# A minibinder for an HK97 gp10 family phage protein

The target is an HK97 gp10 family phage protein from Rhodospirillales, possibly just one domain of it.

Target sequence: MSTLTKLKLANASRKPVEETPEERMRNRMVVHLTEQLEMATALTEGRPYKATRTVREKGEGGTTVTVEREKRLRPWYWHDLTGKWFIELRYANTVLALGKDQNAIEIGTKDKLVPTIQTAIDAVKAGELDAAMKAALAARKKPGKSA

Starting binder, 94 residues: GRLEREFVELMFDYMDKKEVDVDVDYNMLLRLYREYRRRNPDGEVSKESVIDDFVDIVSELSREPGSGFYVYDAKEVDQLSDIFYLVVKELASR

The binder's first two helices and the loop between them meet the target's Arg140 to Gly144 stretch, along with its Arg24, Arg28 and Asn93. The binder's later helices and their connecting loop lie against a target strand running from Arg53 to Lys58. Both patches are rich in positive charge.

All structures and outcomes here are computed predictions, not laboratory measurements. Every mutation is in the binder, and each mutant is made from and compared with the template, the best design so far.

## 1. V55I

Does V55I strengthen binding to the target?

Result: No, predicted binding stays about the same, and the template is unchanged. Val55, in helix 3, has no lasting target contact. The longer isoleucine reaches target Arg56, but binder Val77 loses its hold on that residue, so gain and loss may cancel.

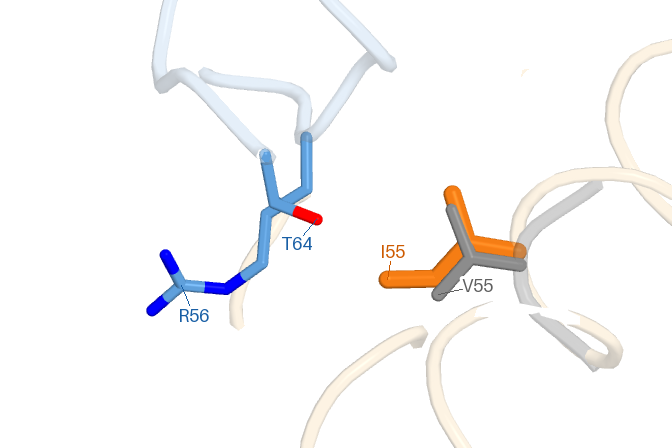
V55I near target Arg56 and Thr64, with the old side chain gray, the new one orange and target residues blue. Here and below, any dashes link polar atoms that lie close in one sampled model; the text goes by what most predictions agree on, which may be fewer bonds.

## 2. D23Q, M28Q, D56L

After D23Q, M28Q and D56L, does the binder hold the target more or less avidly?

Result: Far less avidly, the prediction suggests. The mutant finds no reliable placement and is dropped. Binder Asp23 and Met28 only graze the region around target Asn93, while binder Asp56 forms a salt bridge with target Lys58 that leucine cannot make. Removing acids may hurt against this basic surface, though no mutation is isolated.

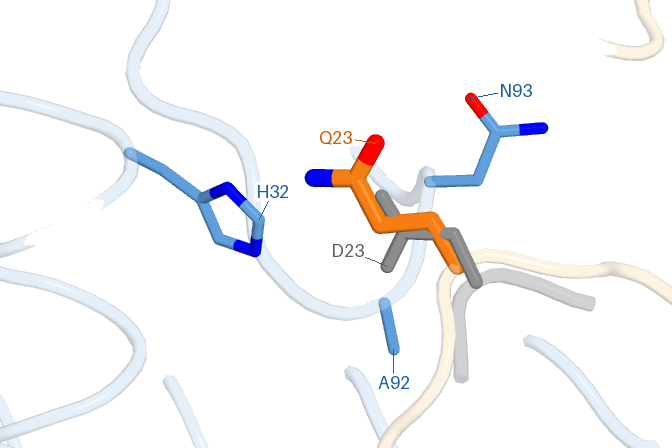
D23Q beside target His32, Ala92 and Asn93.

## 3. D23E, Y70P, D78N

What do D23E, Y70P and D78N mean for target engagement?

Result: Probably weaker engagement, with no dependable pose, so the template stays. In the template, Asp23 makes only glancing contacts, Tyr70 rests against target Arg53, and Asp78 pairs with target Arg56. Asparagine removes that charge pairing and proline restricts the loop backbone; either could contribute.

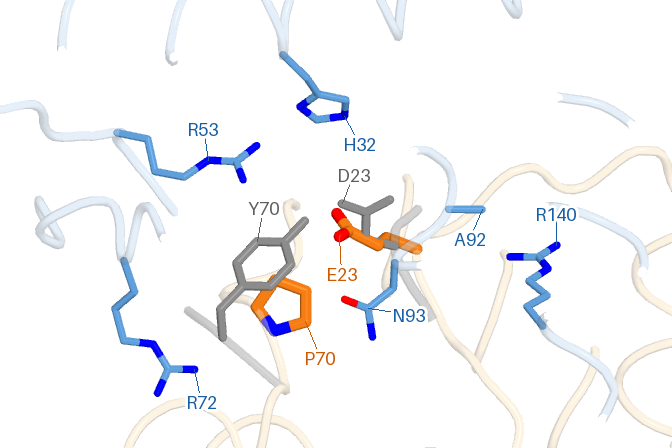
D23E and Y70P, with target His32, Arg53, Arg72 and Asn93.

## 4. M15E

Does M15E tighten binding?

Result: No, predicted binding is much weaker, the pose becomes uncertain, and methionine stays. Met15, in helix 1, merely brushes target Arg140, so the contacts do not explain the loss. Perhaps its nonpolar side chain supports the binder's own fold.

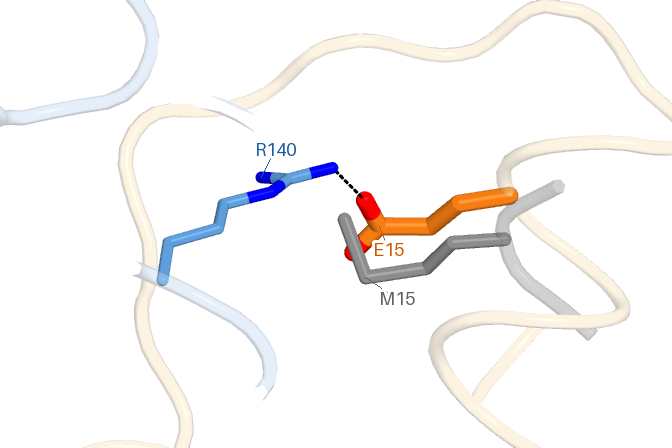
M15E next to target Arg140.

## 5. D16V, A74L, D78L

Is the binder more or less avid with D16V, A74L and D78L?

Result: Much less avid in the prediction, and without a settled pose, so none is kept. Binder Asp16 and Asp78 form salt bridges with target Lys141 and Arg56, which nonpolar replacements cannot supply. Leucine might also crowd the spot where binder Ala74 hydrogen-bonds, backbone to backbone, with target Thr54.

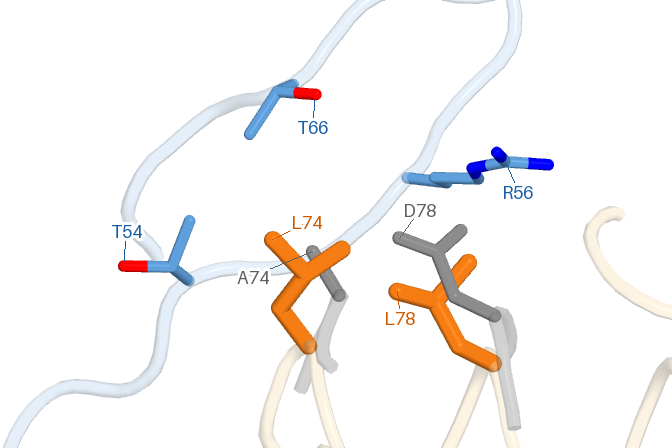
A74L and D78L near target Thr54, Arg56 and Thr66.

## 6. N27D, V71E

How do N27D and V71E affect engagement?

Result: Engagement is probably stronger, and this mutant becomes the template. Binder Asn27 hydrogen-bonds to the backbone of target Gly144; aspartate instead bonds to the Lys145 backbone and to Ser146. Binder Val71 touches target Val55 and makes a backbone hydrogen bond to Arg53; glutamate forms a salt bridge with Arg53 and bonds to the target's Arg72 backbone.

Binder Tyr72 takes up a backbone bond to target Arg53, while binder Asp56 and Tyr70 lose contacts. The added negative charge plausibly suits the target, but the credit cannot be divided.

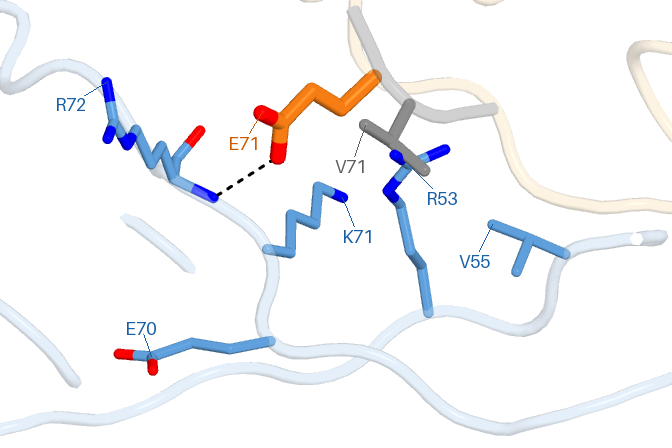
V71E among target Arg53, Val55, Lys71 and Arg72.

## 7. D25M, G68P

Do D25M and G68P strengthen binding?

Result: No, binding is predicted to fall sharply, with no trustworthy pose, and the template stands. Binder Asp25 hydrogen-bonds to target Asn93 and pairs with Lys145, polar roles that methionine fills poorly. Binder Gly68 hardly meets the target, but proline could distort its loop.

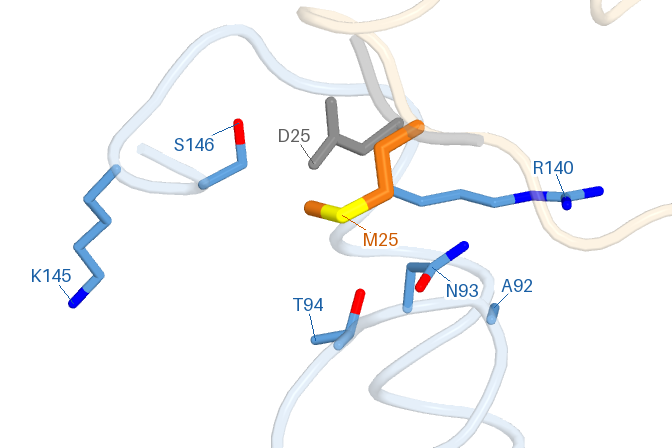
D25M near target Asn93, Arg140, Lys145 and Ser146.

## 8. V24A, Y26E

After V24A and Y26E, is binding more or less avid?

Result: Less avid, the prediction suggests, so both are discarded. Binder Val24 and Tyr26 use their backbones to hydrogen-bond with target Arg140, and Tyr26 also lies along Lys141, Lys142 and Pro143. Ala24 keeps only faint contacts, and Glu26 bonds to the target's Gly144 backbone instead. The aromatic ring may hold this stretch in register better than an added charge can.

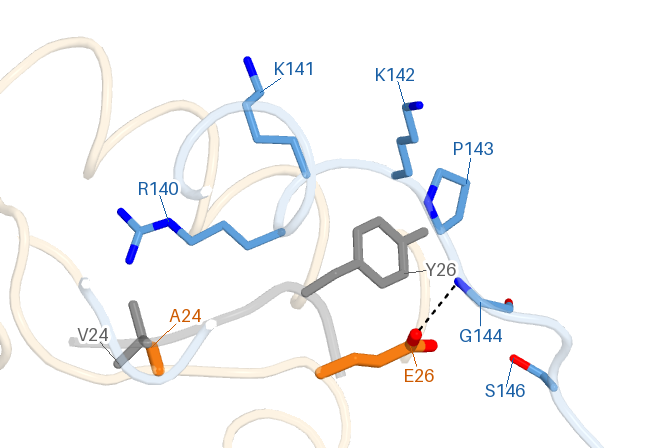
Y26E and V24A along target Arg140 to Gly144.

## 9. D16Q, V24Q, D27Q

What is the consequence of D16Q, V24Q and D27Q for engagement?

Result: Probably far weaker engagement; the mutant cannot be placed with confidence and is set aside. Binder Asp16 pairs with target Lys141, Val24 bonds through its backbone to target Arg140, and Asp27 bonds to target Lys145 and Ser146. Glutamine can hydrogen-bond but lacks the aspartates' charge, which may be part of the cost.

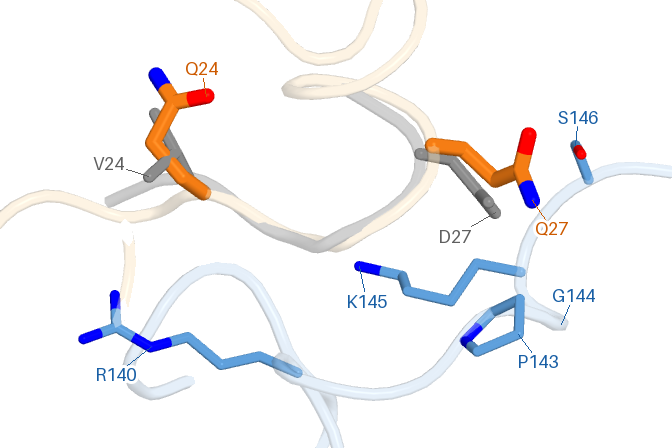
D27Q and V24Q laid onto the template's pose, near target Arg140, Lys145 and Ser146.

## 10. E19K

Does E19K improve binding?

Result: No, computed binding is about the same, and Glu19 remains. In this template the loop glutamate leans on target Arg24 without a salt bridge, and lysine does likewise. Binder Asp21 gains a salt bridge with Arg24, perhaps offsetting the charge reversal.

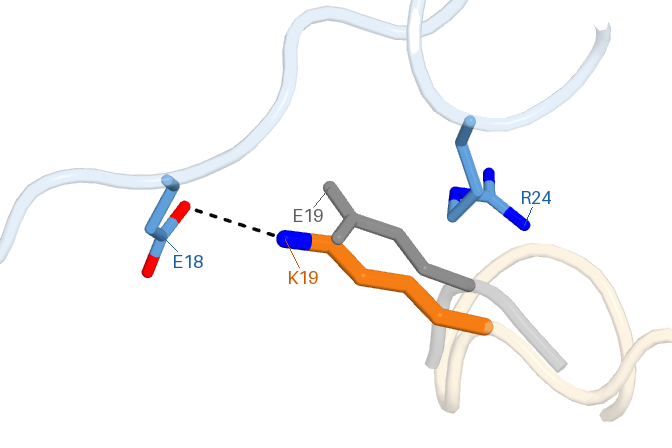
E19K beside target Glu18 and Arg24.

## 11. F12V, D16E

Do F12V and D16E make the binder more or less avid?

Result: Far less avid, by prediction, with no reliable pose, so the template is retained. Binder Phe12 lies against target Arg140 and Lys141, and binder Asp16 pairs with Lys141. Glutamate preserves the charge while valine gives up a broad ring, making F12V the likelier, though unproven, cause.

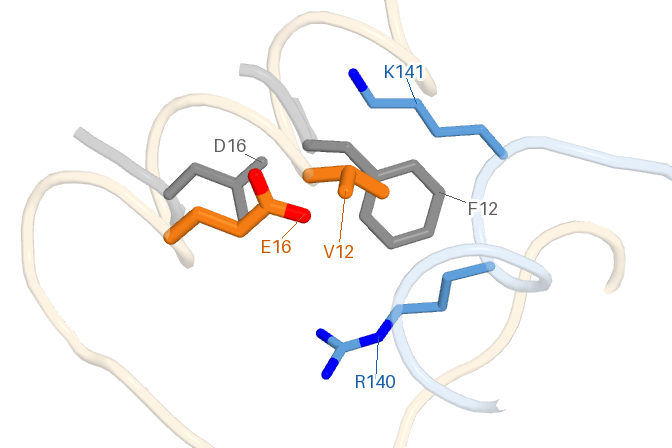
F12V and D16E facing target Arg140 and Lys141.

## 12. F12Y, D23E, M28W

What happens to engagement with F12Y, D23E and M28W?

Result: It probably weakens greatly; the placement is uncertain and nothing carries forward. In the template, Phe12 covers target Arg140 and Lys141, Asp23 pairs with target Arg28, and Met28 skims target Asn93. Every replacement is larger, so crowding is possible, but the contacts single out no cause.

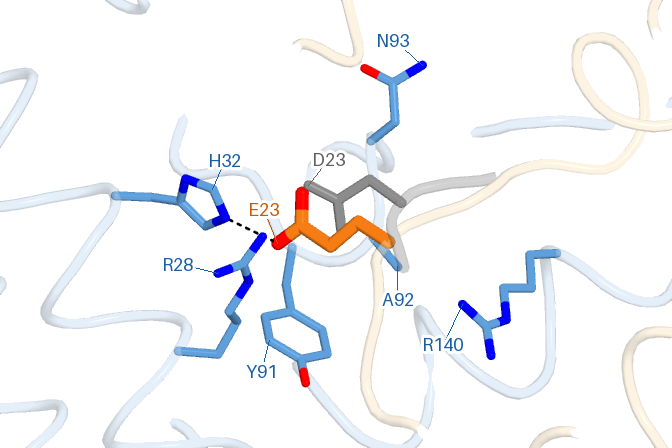
D23E among target Arg28, His32, Asn93 and Arg140.

## 13. E71R

Does E71R strengthen binding?

Result: No, predicted binding gets weaker, and glutamate stays. Binder Glu71 has a salt bridge with target Arg53 and a hydrogen bond to the target's Arg72 backbone. Arginine loses both and only grazes target Arg53 and Lys71, consistent with repulsion between like charges.

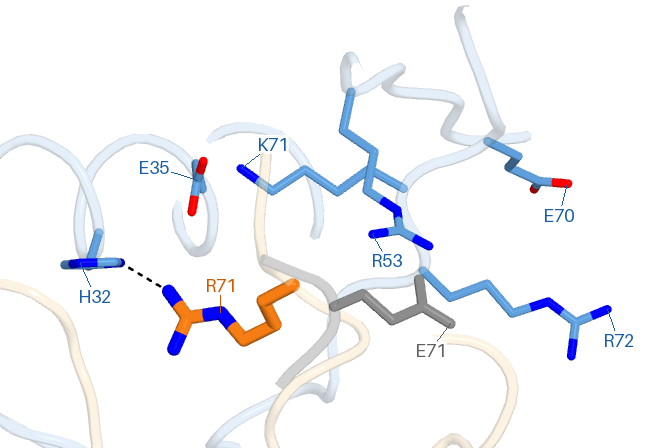
E71R near target Arg53, Lys71 and Arg72.

## 14. F12W, D27Q, D78Y

After F12W, D27Q and D78Y, is the binder more or less avid?

Result: Much less avid, the prediction indicates, and with no dependable pose, so the template holds. Tryptophan may be too bulky where binder Phe12 meets target Arg140 and Lys141. The other mutations remove the acids that engage target Ser146 and Arg56, so the blame may be shared.

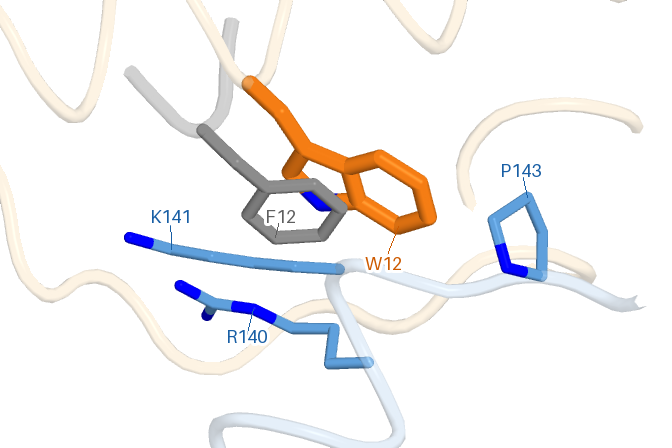
F12W against target Arg140, Lys141 and Pro143.

## 15. D16E, S59N, A74V

What do D16E, S59N and A74V do to engagement?

Result: They probably strengthen it, and all three enter the template. Binder Glu16 preserves the salt bridge with target Lys141. Binder Ser59 has no steady contact, whereas asparagine hydrogen-bonds to the target's Arg56 backbone. Binder Val74 keeps alanine's backbone bond to target Thr54 and its contacts with Thr54 and Arg56, perhaps filling the space better.

Elsewhere, binder Asp21, Asp56 and Ser62 gain bonds to target Arg24, Lys58 and Arg53 respectively, while binder Glu71 lets go of Arg53. The gain belongs to the combination.

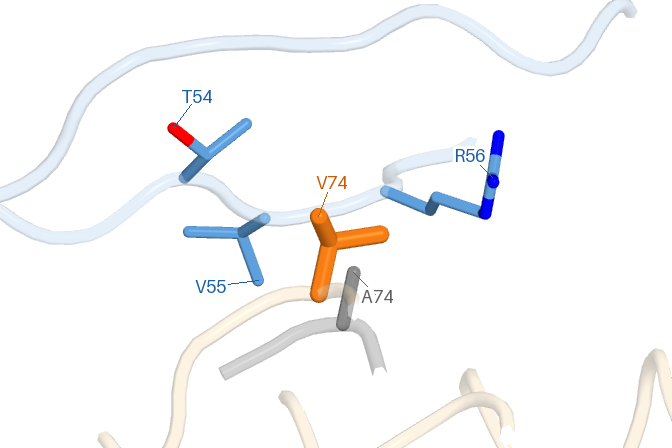
A74V beside target Thr54, Val55 and Arg56.

## 16. F12Y, D21P, V74I

Do F12Y, D21P and V74I tighten binding?

Result: No, predicted binding is far weaker, the pose is unresolved, and none is adopted. Binder Asp21 pairs with target Arg24 and bonds through its backbone to Arg28; proline removes the charge and constrains the loop. Tyrosine and isoleucine add bulk against target Arg140 and Thr54 respectively, which could also contribute.

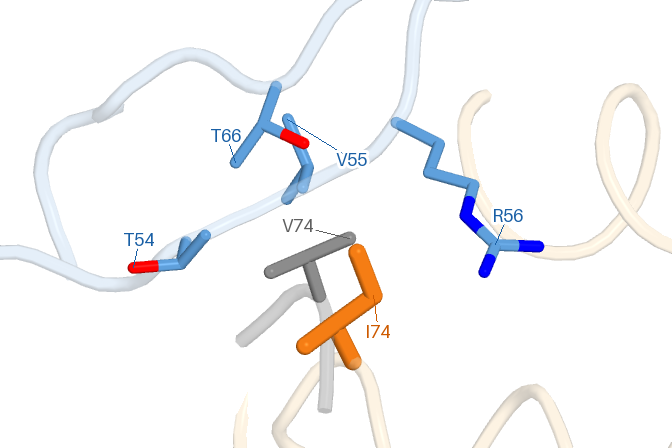
V74I near target Thr54, Arg56 and Thr66.

## 17. D21E, D25N, D27N

With D21E, D25N and D27N, is binding more or less avid?

Result: Less avid, according to the prediction, so the template stays. Binder Glu21 still engages target Arg24 and Arg28, Asn25 still bonds to target Asn93, now at its backbone, and Asn27 bonds to target Gly144 as Asp27 does in this template. Binder Glu19 and Glu76 lose contacts while Asp23 gains one. The similar contacts explain little; reduced negative charge may be responsible.

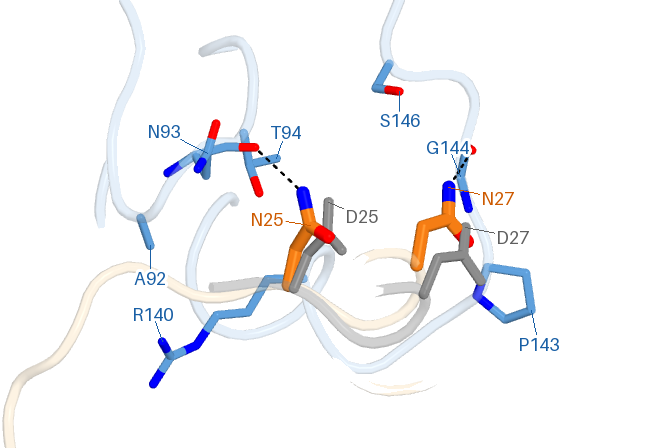
D25N and D27N near target Asn93, Arg140 and Gly144.

## 18. Y70E

What is the consequence of Y70E for engagement?

Result: Probably stronger engagement, and this mutant becomes the template. Binder Glu70 keeps tyrosine's backbone hydrogen bond to target Arg53 but gives up its contact with target Arg72. Binder Asp23 replaces Glu76 as the partner of target Arg28. Glu70 forms no salt bridge, so the benefit may come from general attraction to the nearby arginines.

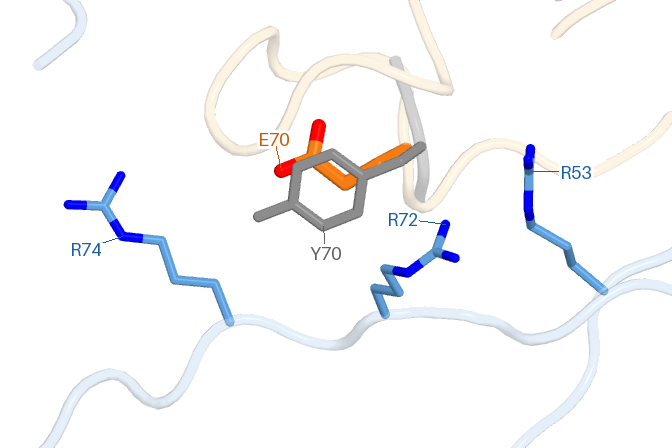
Y70E among target Arg53, Arg72 and Arg74.

## The best design

The best design overall is mutant 18, carrying D16E, N27D, S59N, Y70E, V71E and A74V. It is predicted to bind far better than the starting design, with a confidently modelled interface.

Final sequence: GRLEREFVELMFDYMEKKEVDVDVDYDMLLRLYREYRRRNPDGEVSKESVIDDFVDIVNELSREPGSGFEEYDVKEVDQLSDIFYLVVKELASR

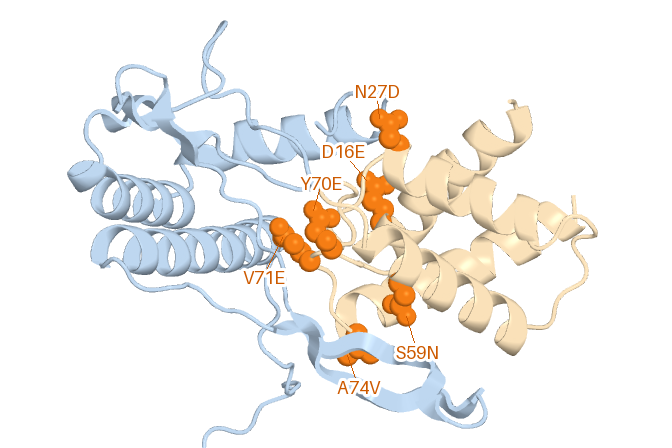
The final complex, with the target pale blue, the binder pale orange and side chains that differ from the start as orange spheres.

## What does this target want from a binder?

The predictions favor an acidic face with close backbone contacts at both patches. At the first, binder Val22, Val24 and Tyr26 hydrogen-bond through their backbones to target Arg140, while the rings of Phe12 and Tyr26 supply packing. Around them, binder Glu16 pairs with target Lys141, Asp21 with Arg24 and Asp23 with Arg28, and binder Asp25 and Asp27 provide hydrogen bonds. Binder position 19 accepts either charge tested.

At the target strand, the favored design has a compact nonpolar residue at binder position 74, asparagine at 59, and acids at 56 and 78 for target Lys58 and Arg56. Single mutations favor glutamate over tyrosine at binder position 70 and over arginine at 71.

The predictions discourage neutralizing interface acids, putting proline in the contacting loops, or replacing Phe12 or Tyr26, although those changes always come with other mutations. Extra acid is not favored everywhere: replacing binder Met15 with glutamate is enough to cause a large predicted loss.